# Mutations at the interface between a nanobody and YtxJ

The site on YtxJ, a bacillithiol system redox-active protein from Bacteroidota, poses a problem of mixed chemistry. Acidic side chains and a helical arginine lie among aromatic and aliphatic groups, so a binder must accommodate both charges while covering a nonpolar surface.

Target sequence: MDFFDFSPSISLEDIEKRSEKRRQIILKHSTRCIISSMALRNLTQCDAEADCWVLDLLNHRELSNEISVRYQITHQSPQIILLHHGEVQLSASHEQITCELLTKDYGQ

Starting nanobody (VHH) sequence: QVQLQESGGGLVQAGGSLRLSCAVSGISISRYVMYWYRQAPGKQRELVAIILGRSMTFYADSAKGRFTISRDNTKNTVYLQMDNLKPEDTAVYYCNAVRGRGDYWGQGTQVTVSS

A model of the two together, with the target as the first chain:
């Protein structure tokens, strides 16, 4: 799985377009949450075919709010939102963020 | 033949600073999540810092405000700046590169902080 900095230089529309070919994950995180660091370790070891856009909640609160409004998903930290074919497939928070969840075949 | 080589360790007085380097060959670190870990004698290895993407960083509570992880992708090197060092920071420091099933470790560099 590949990791990128999620900043205002890329739009949610751009990520949705990328999700037509390869699953896209938005990871909301905070450096103040120990679960965020442990969840990140589990994700970095995950052998999933996806791009992961890492959003630093301390520096990008407006983008975090935009995500919550656009997808109608209550904000959590840490939180993942998985996009495929331009649509949200799942969201998960805290201990629910697992490699098994990301490697599942959701196209059945 | 992936190699991670830590350097910059040594003996320093409490309150001092050290900069660790991790020179990497055989992979491009730009695609990897880079970690620093440390292990004191008789203790379990513990996380110190993480860097992913270009600049997204995470720190263990023991390192926050004192340590800074950084990377130079053009030199294929990761750094750990350690300031205001304490005797409890005495450990072997390990560099670690992770991407999916790729999980590579250096041999470590000793840091010793005297009171």
């Amino acid at each position: 799985m590949d990791f990128f900095d999620f900043s205002p230089s890329i739009s949610l529309e751009d990520i949705e377009k990328r999700s037509e070919k390869r699953r896209q994950i938005i990871l909301k995180h905070s450096t103040r949450c120990i679960i965020s660091s442990m969840a990140l370790r589990n994700l970095t070891q995950c052998d999933a075919e996806a791009d992961c856009w890492v959003l630093d909640l301390l520096n990008h609160r407006e983008l975090s709010n935009e995500i919550s409004v656009r997808y109608q998903i209550t904000h959590q930290s840490p939180q993942i939102i998985l996009l495929h074919h331009g649509e949200v497939q799942l969201s998960a928070s805290h201990e629910q963020i697992t490699c098994e969840l990301l490697t599942k075949d959701y196209g059945q | 033949q992936v190699q991670l080589q830590e350097s910059g360790g040594g003996l320093v007085q409490a309150g001092g600073s050290l900069r660790l380097s991790c020179a990497v060959s055989g992979i491009s670190i730009s695609r990897y999540v880079m970690y620093w870990y440390r292990q004191a004698p008789g203790k379990q290895r513990e996380l110190v810092a993480i860097i992913l993407g270009r600049s997204m960083t995470f720190y263990a509570d023991s390192a926050k405000g004192r340590f800074t992880i950084s990377r130079d992708n053009t030199k294929n090197t990761v750094y750990l700046q350690m300031d205001n060092l304490k005797p409890e920071d005495t450990a072997v420091y390990y560099c670690n590169a992770v991407r999916g099933r790729g999980d590579y470790w250096g041999q470590g560099t000793q840091v010793t902080v005297s009171s």

All structures and outcomes here are unverified predictions from a structural model, not measurements. Numbering is sequential along each chain rather than by an antibody scheme. Mutations are always in the binder, and each design is built on and compared with the incumbent, the best design so far.

## The hydrophobic patch and its charged border

Design 1 combines Y35V and L52K. In CDR1, Y35 packs against target R41 and hydrogen-bonds to target T44, while L52 in CDR2 covers target F3, L40 and V54. With these mutations, the binder is predicted to bind far more loosely, and no reliable pose emerges. Valine probably cannot match the tyrosine's reach, and lysine would bring a charge onto a nonpolar patch.

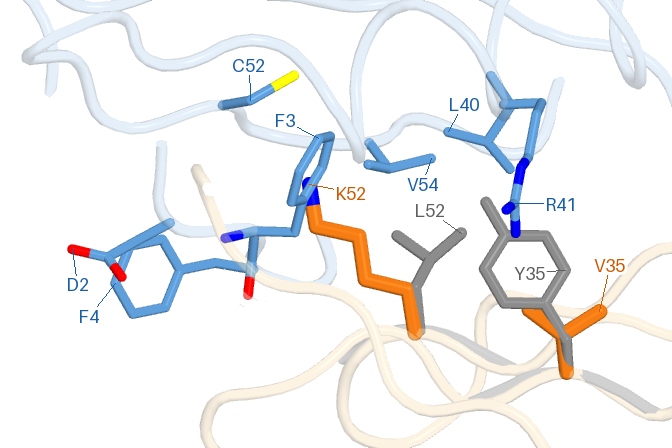
Y35V and L52K, overlaid on the earlier pose near target F3, L40, R41 and V54, with old side chains gray, new ones orange and target residues blue. The close-ups each come from a single predicted structure, whose polar contacts are dashed; the text follows the consensus of the predictions, so the two can differ.

Design 2 carries R99S and D103N in CDR3, where R99 forms a salt bridge with target D2 and D103 forms one with target R41. The mutant is classed as strongly affinity-reducing in the prediction. Its position on the target is uncertain, plausibly because two ion pairs disappear with nothing to replace them.

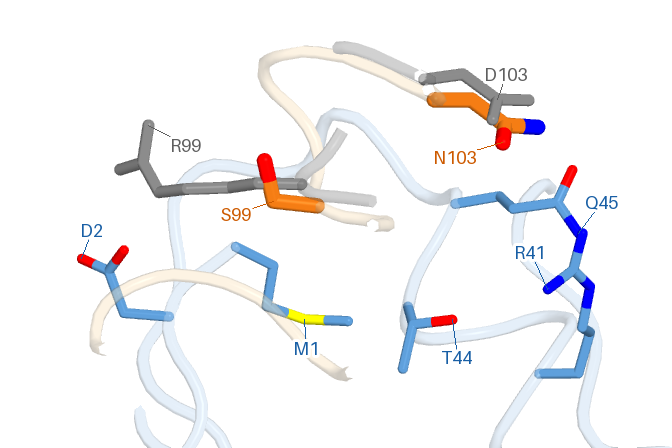
R99S and D103N near target D2, R41, T44 and Q45.

Design 3 introduces Y35G, F58L and R101D. Y35 contacts target R41 and T44, F58 in CDR2 rests on target H29, T31 and L40, and R101 in CDR3 pairs with target D47. For predicted binding, the combination is highly detrimental, leaving no dependable pose. Two aromatic rings are lost and an acid would face another acid, and any of these changes could contribute.

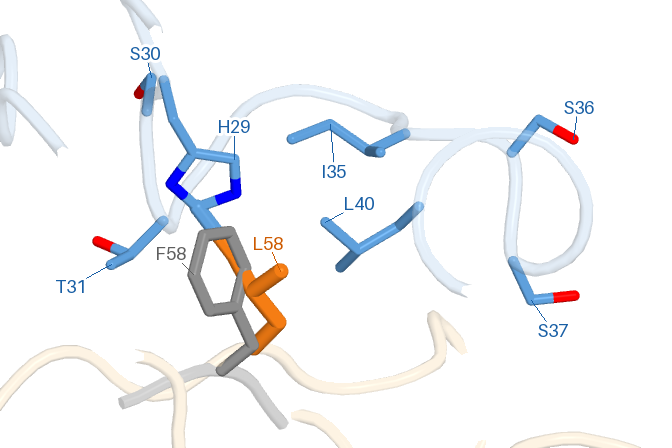
F58L beside target H29, T31 and L40.

Design 4 makes F58N and N96F, replacing the ring on target H29, T31 and L40 and the CDR3 amide that hydrogen-bonds to target R41. If both are introduced, binding is expected to weaken sharply. The complex is poorly defined, perhaps because a packing position becomes polar while a polar position becomes bulky and hydrophobic.

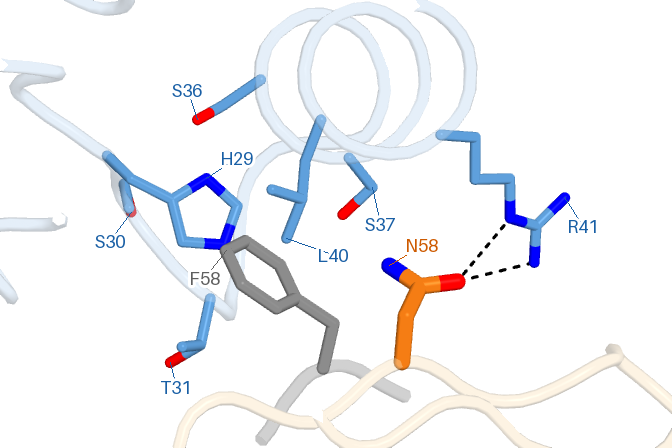
F58N near target H29, T31 and L40.

Design 5 pairs R31Y with V98L. R31 in CDR1 forms a salt bridge with target D2, and V98 in CDR3 sits against target T44 and Q45. Predicted binding deteriorates greatly relative to the incumbent, and the binder finds no settled placement. Tyrosine cannot supply the positive charge, and leucine may be too long to lie against the helix.

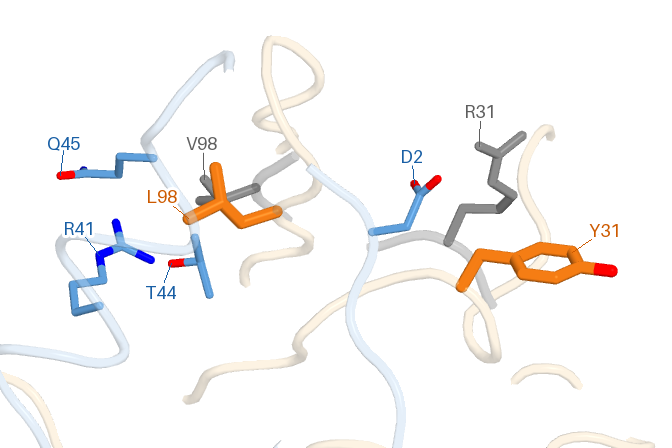
R31Y and V98L with target D2, T44 and Q45.

## CDR3 and the target helix

Design 6 contains N96D and D103L. Both original residues engage target R41, N96 through a hydrogen bond and D103 through a salt bridge. Once these mutations are made, the binder is predicted to bind more tightly, and this design becomes the incumbent. D96 now forms the salt bridge, L103 only grazes target R41 and Q45, and framework Y37 loses its hydrogen bond to target R41. The carboxylate may be better placed at 96, although the two mutations are not tested separately.

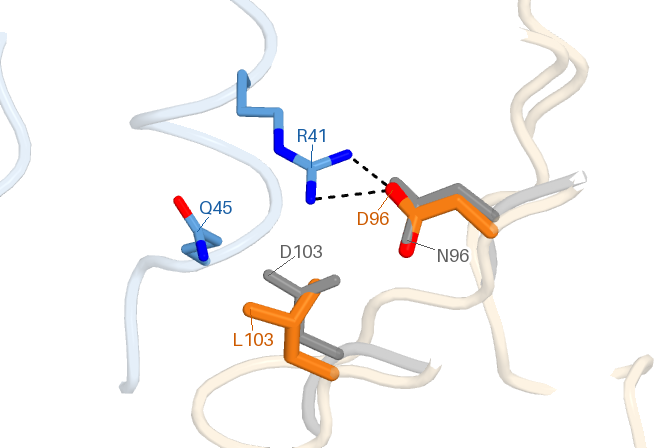
N96D and D103L beside target R41 and Q45.

Design 7 combines R54K, R101L and L103W. The backbone of R54 in CDR2 hydrogen-bonds to target D5, R101 pairs with target D47, and L103 lightly touches target R41 and Q45. The prediction classes this mutant as strongly affinity-reducing and yields no trustworthy pose. Leucine offers the target aspartate no polar partner, and tryptophan may crowd the helix.

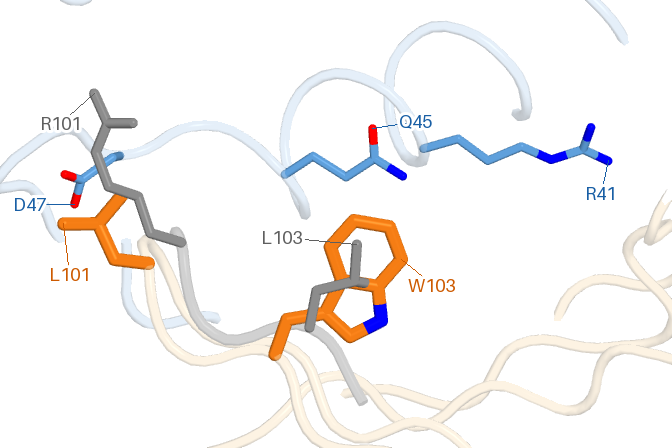
R101L and L103W near target R41, Q45 and D47.

Design 8 carries I50F and D96L. I50 in CDR2 packs against target L40, and D96 holds the salt bridge to target R41. For binding to the target, the pair is predicted to be severely detrimental. No clear arrangement results, possibly because the target arginine loses its acidic partner, though the larger ring at 50 could also interfere.

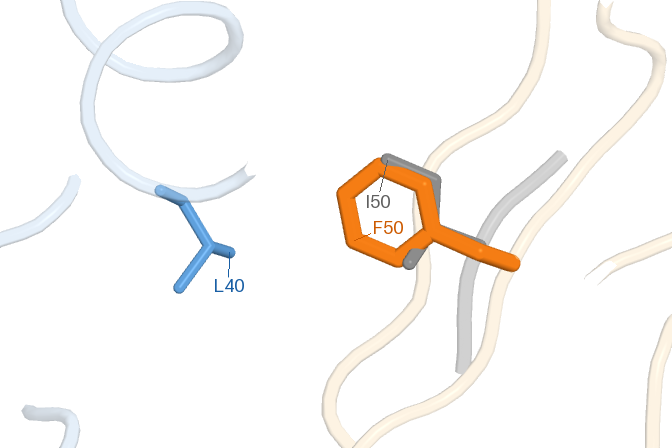
I50F next to target L40.

## CDR2 and the target's strands

Design 9 introduces R54K and S55N, at two residues that make backbone hydrogen bonds to target D5. If these are introduced, binding is expected to improve, and both are carried forward. K54 keeps its backbone bond, whereas N55 makes only marginal contact with target D5. Elsewhere, Y35 loses its hydrogen bond to target T44 and I50 no longer packs on target L40. These contacts do not explain the gain.

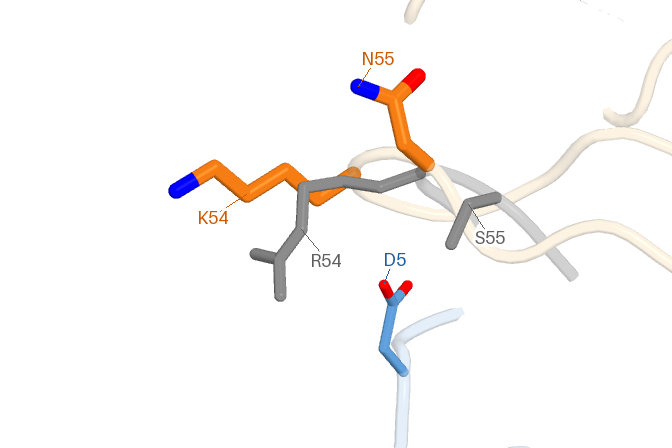
R54K and S55N beside target D5.

Design 10 makes V33W, K54Y and F58H. V33 in CDR1 touches target F3 and T44, the K54 backbone binds target D5, and F58 now covers target H29, T31, V54 and D56. Computed binding falls far below that of the incumbent, with no convincing pose. Tryptophan may overfill the valine's space and histidine is more polar than phenylalanine, but neither effect can be separated from K54Y.

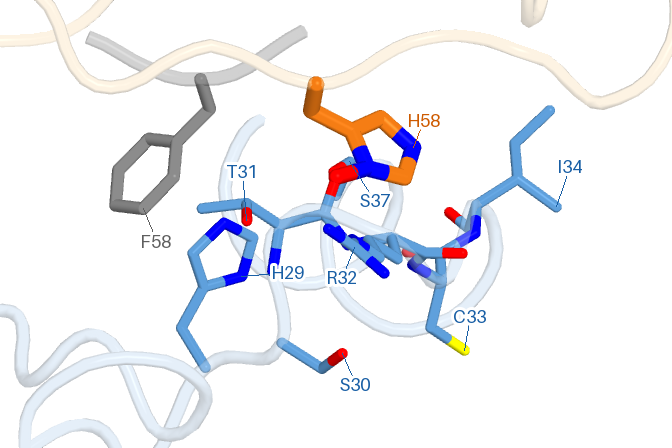
F58H near target H29 and T31.

Design 11 contains V33I, Y35N and R101K, at residues that pack against target F3 and T44, target R41, and target D47, respectively. With this variant, the binder is predicted to hold the target much more loosely, and its orientation is unresolved. Two of the mutations are conservative, which makes the loss of the tyrosine ring a plausible but unproven cause.

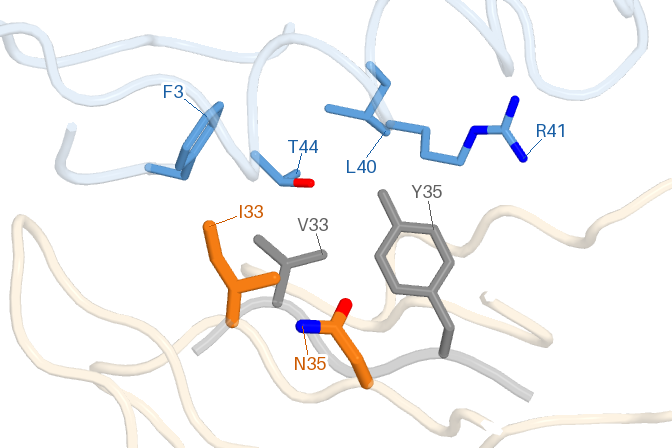
V33I and Y35N with target F3, R41 and T44.

Design 12 combines S28T, M56L and T57R. M56 in CDR2 packs against target D5 and V54, while S28 in CDR1 and T57 in CDR2 make no persistent target contact. The mutant is classed as affinity-enhancing in the prediction and replaces the incumbent. L56 retains the packing and adds a backbone hydrogen bond to target D5, whereas T28 and R57 still lack consistent contacts. The less flexible leucine may seat the loop better, although indirect effects of the other two mutations remain possible.

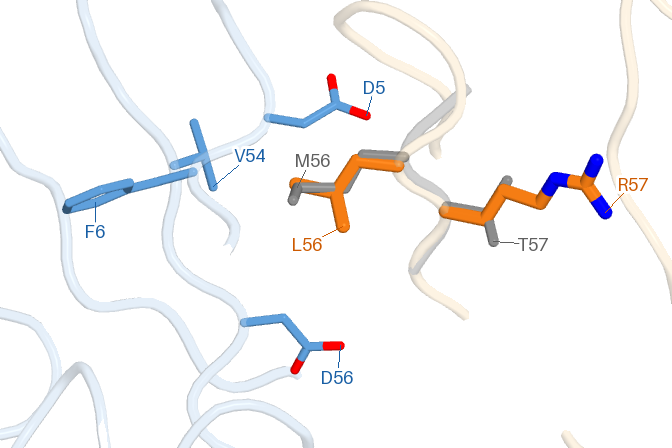
M56L and T57R near target D5, V54 and D56.

## Around target R41, T44 and Q45

Design 13 carries D96Y and L103G. D96 pairs with target R41, and L103 sits at the fringe of target R41 and Q45. The predicted effect on binding is strongly detrimental, and no reliable complex forms. As with phenylalanine and leucine at 96, a large uncharged side chain probably suits the target arginine poorly, and glycine may also loosen CDR3.

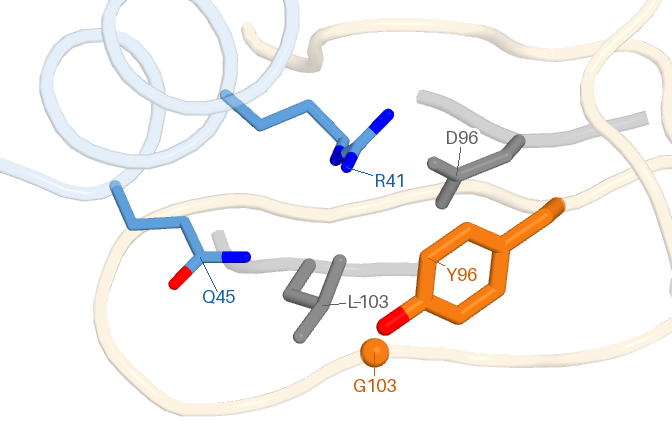
D96Y and L103G beside target R41 and Q45.

Design 14 pairs F58M with V98T. F58 lies across target H29, T31, V54 and D56, and V98 meets target T44 and Q45. If both mutations are made, binding is expected to weaken greatly, and the pose becomes uncertain. Methionine is hydrophobic but lacks a flat ring, and threonine keeps valine's shape but adds a hydroxyl, so either could disturb close packing.

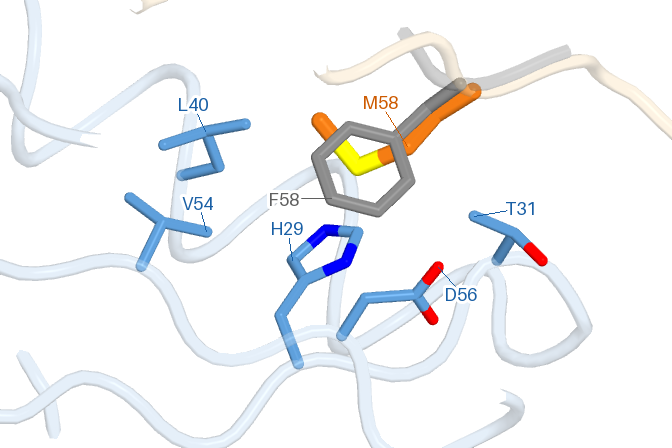
F58M among target H29, T31, V54 and D56.

Design 15 introduces Y35E, N55H and V98H. Y35 packs against target R41, N55 shows a backbone hydrogen bond to target D5 in this incumbent, and V98 contacts target T44 and Q45. Predicted binding deteriorates sharply, leaving no well-defined placement. Glutamate could in principle pair with the target arginine, but it may be no substitute for the ring, and either histidine could fit poorly.

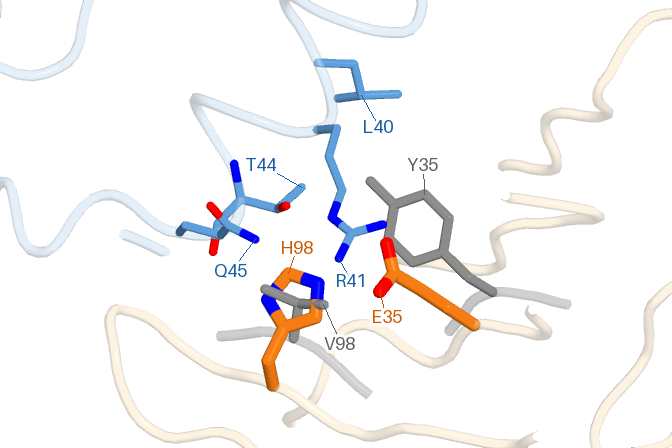
Y35E and V98H near target R41, T44 and Q45.

## The edges of CDR2 and CDR3

Design 16 makes Y59F and R101N. Y59 in CDR2 just brushes target T31, while R101 packs against target D47 and forms a salt bridge with it. With these mutations, the binder is predicted to bind about as before, and the incumbent is retained. F59 makes the same faint contact, and N101 keeps the packing while hydrogen-bonding to target D47. A neutral hydrogen-bond donor apparently can stand in for the charge here.

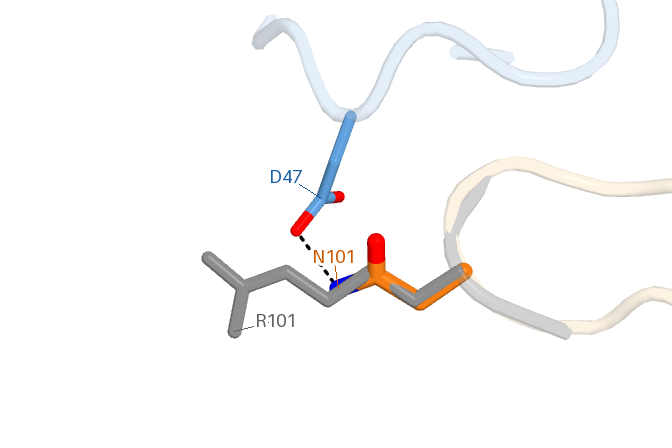
R101N beside target D47.

Design 17 combines L52Y, G53A and R101K. L52 packs against target L40 and V54, G53 in CDR2 skims target F3, F4 and D5, and R101 pairs with target D47. The prediction classes the mutant as strongly affinity-reducing, without a credible pose. Because lysine preserves the charge at 101, added bulk at 52 and 53 is a likelier cause, although R101K is never tested alone.

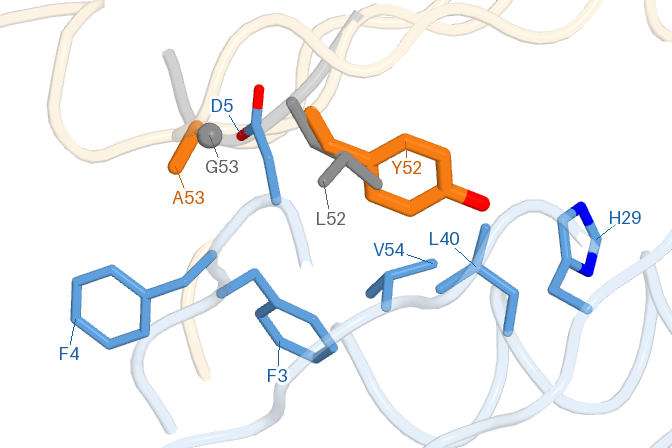
L52Y and G53A, overlaid on the earlier pose near target F3, F4, D5, L40 and V54.

## What the target asks of a binder

Design 12 is the best overall, carrying S28T, R54K, S55N, M56L, T57R, N96D and D103L. Its modelled interface is well defined, and its predicted binding is far better than that of the starting nanobody.

Final sequence: QVQLQESGGGLVQAGGSLRLSCAVSGITISRYVMYWYRQAPGKQRELVAIILGKNLRFYADSAKGRFTISRDNTKNTVYLQMDNLKPEDTAVYYCDAVRGRGLYWGQGTQVTVSS

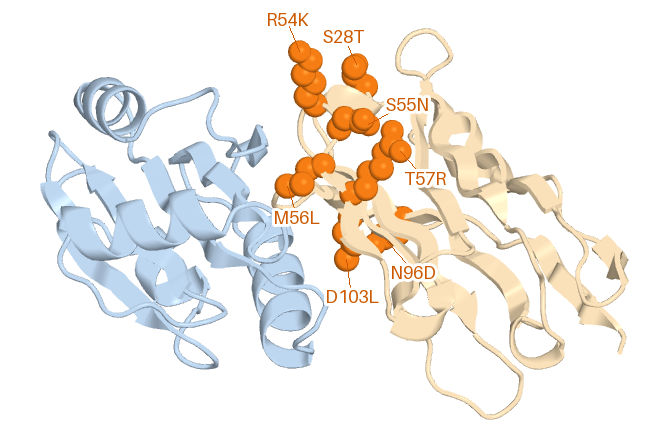
The final complex, with the target pale blue, the binder pale orange and side chains that differ from the start as orange spheres.

The predictions favor an aspartate at binder position 96 facing target R41, with arginine at 99 for target D2 and arginine or asparagine at 101 for target D47. In CDR2, they favor K54, N55 and L56, whose backbone bonds to target D5. The G100 backbone similarly bonds to target T44.

For packing, they favor aromatic rings at 35, against target R41, and at 58, over target H29, T31, V54 and D56. Compact aliphatic residues complete the surface: V33 on target F3 and T44, L52 on target L40 and V54, and V98 on target T44 and Q45.

The predictions argue against removing either ring, placing a bulky uncharged residue at 96, or adding bulk or polarity at 33, 52 and 98. Every design changes several residues, so these preferences are inferred from combinations rather than established for single mutations.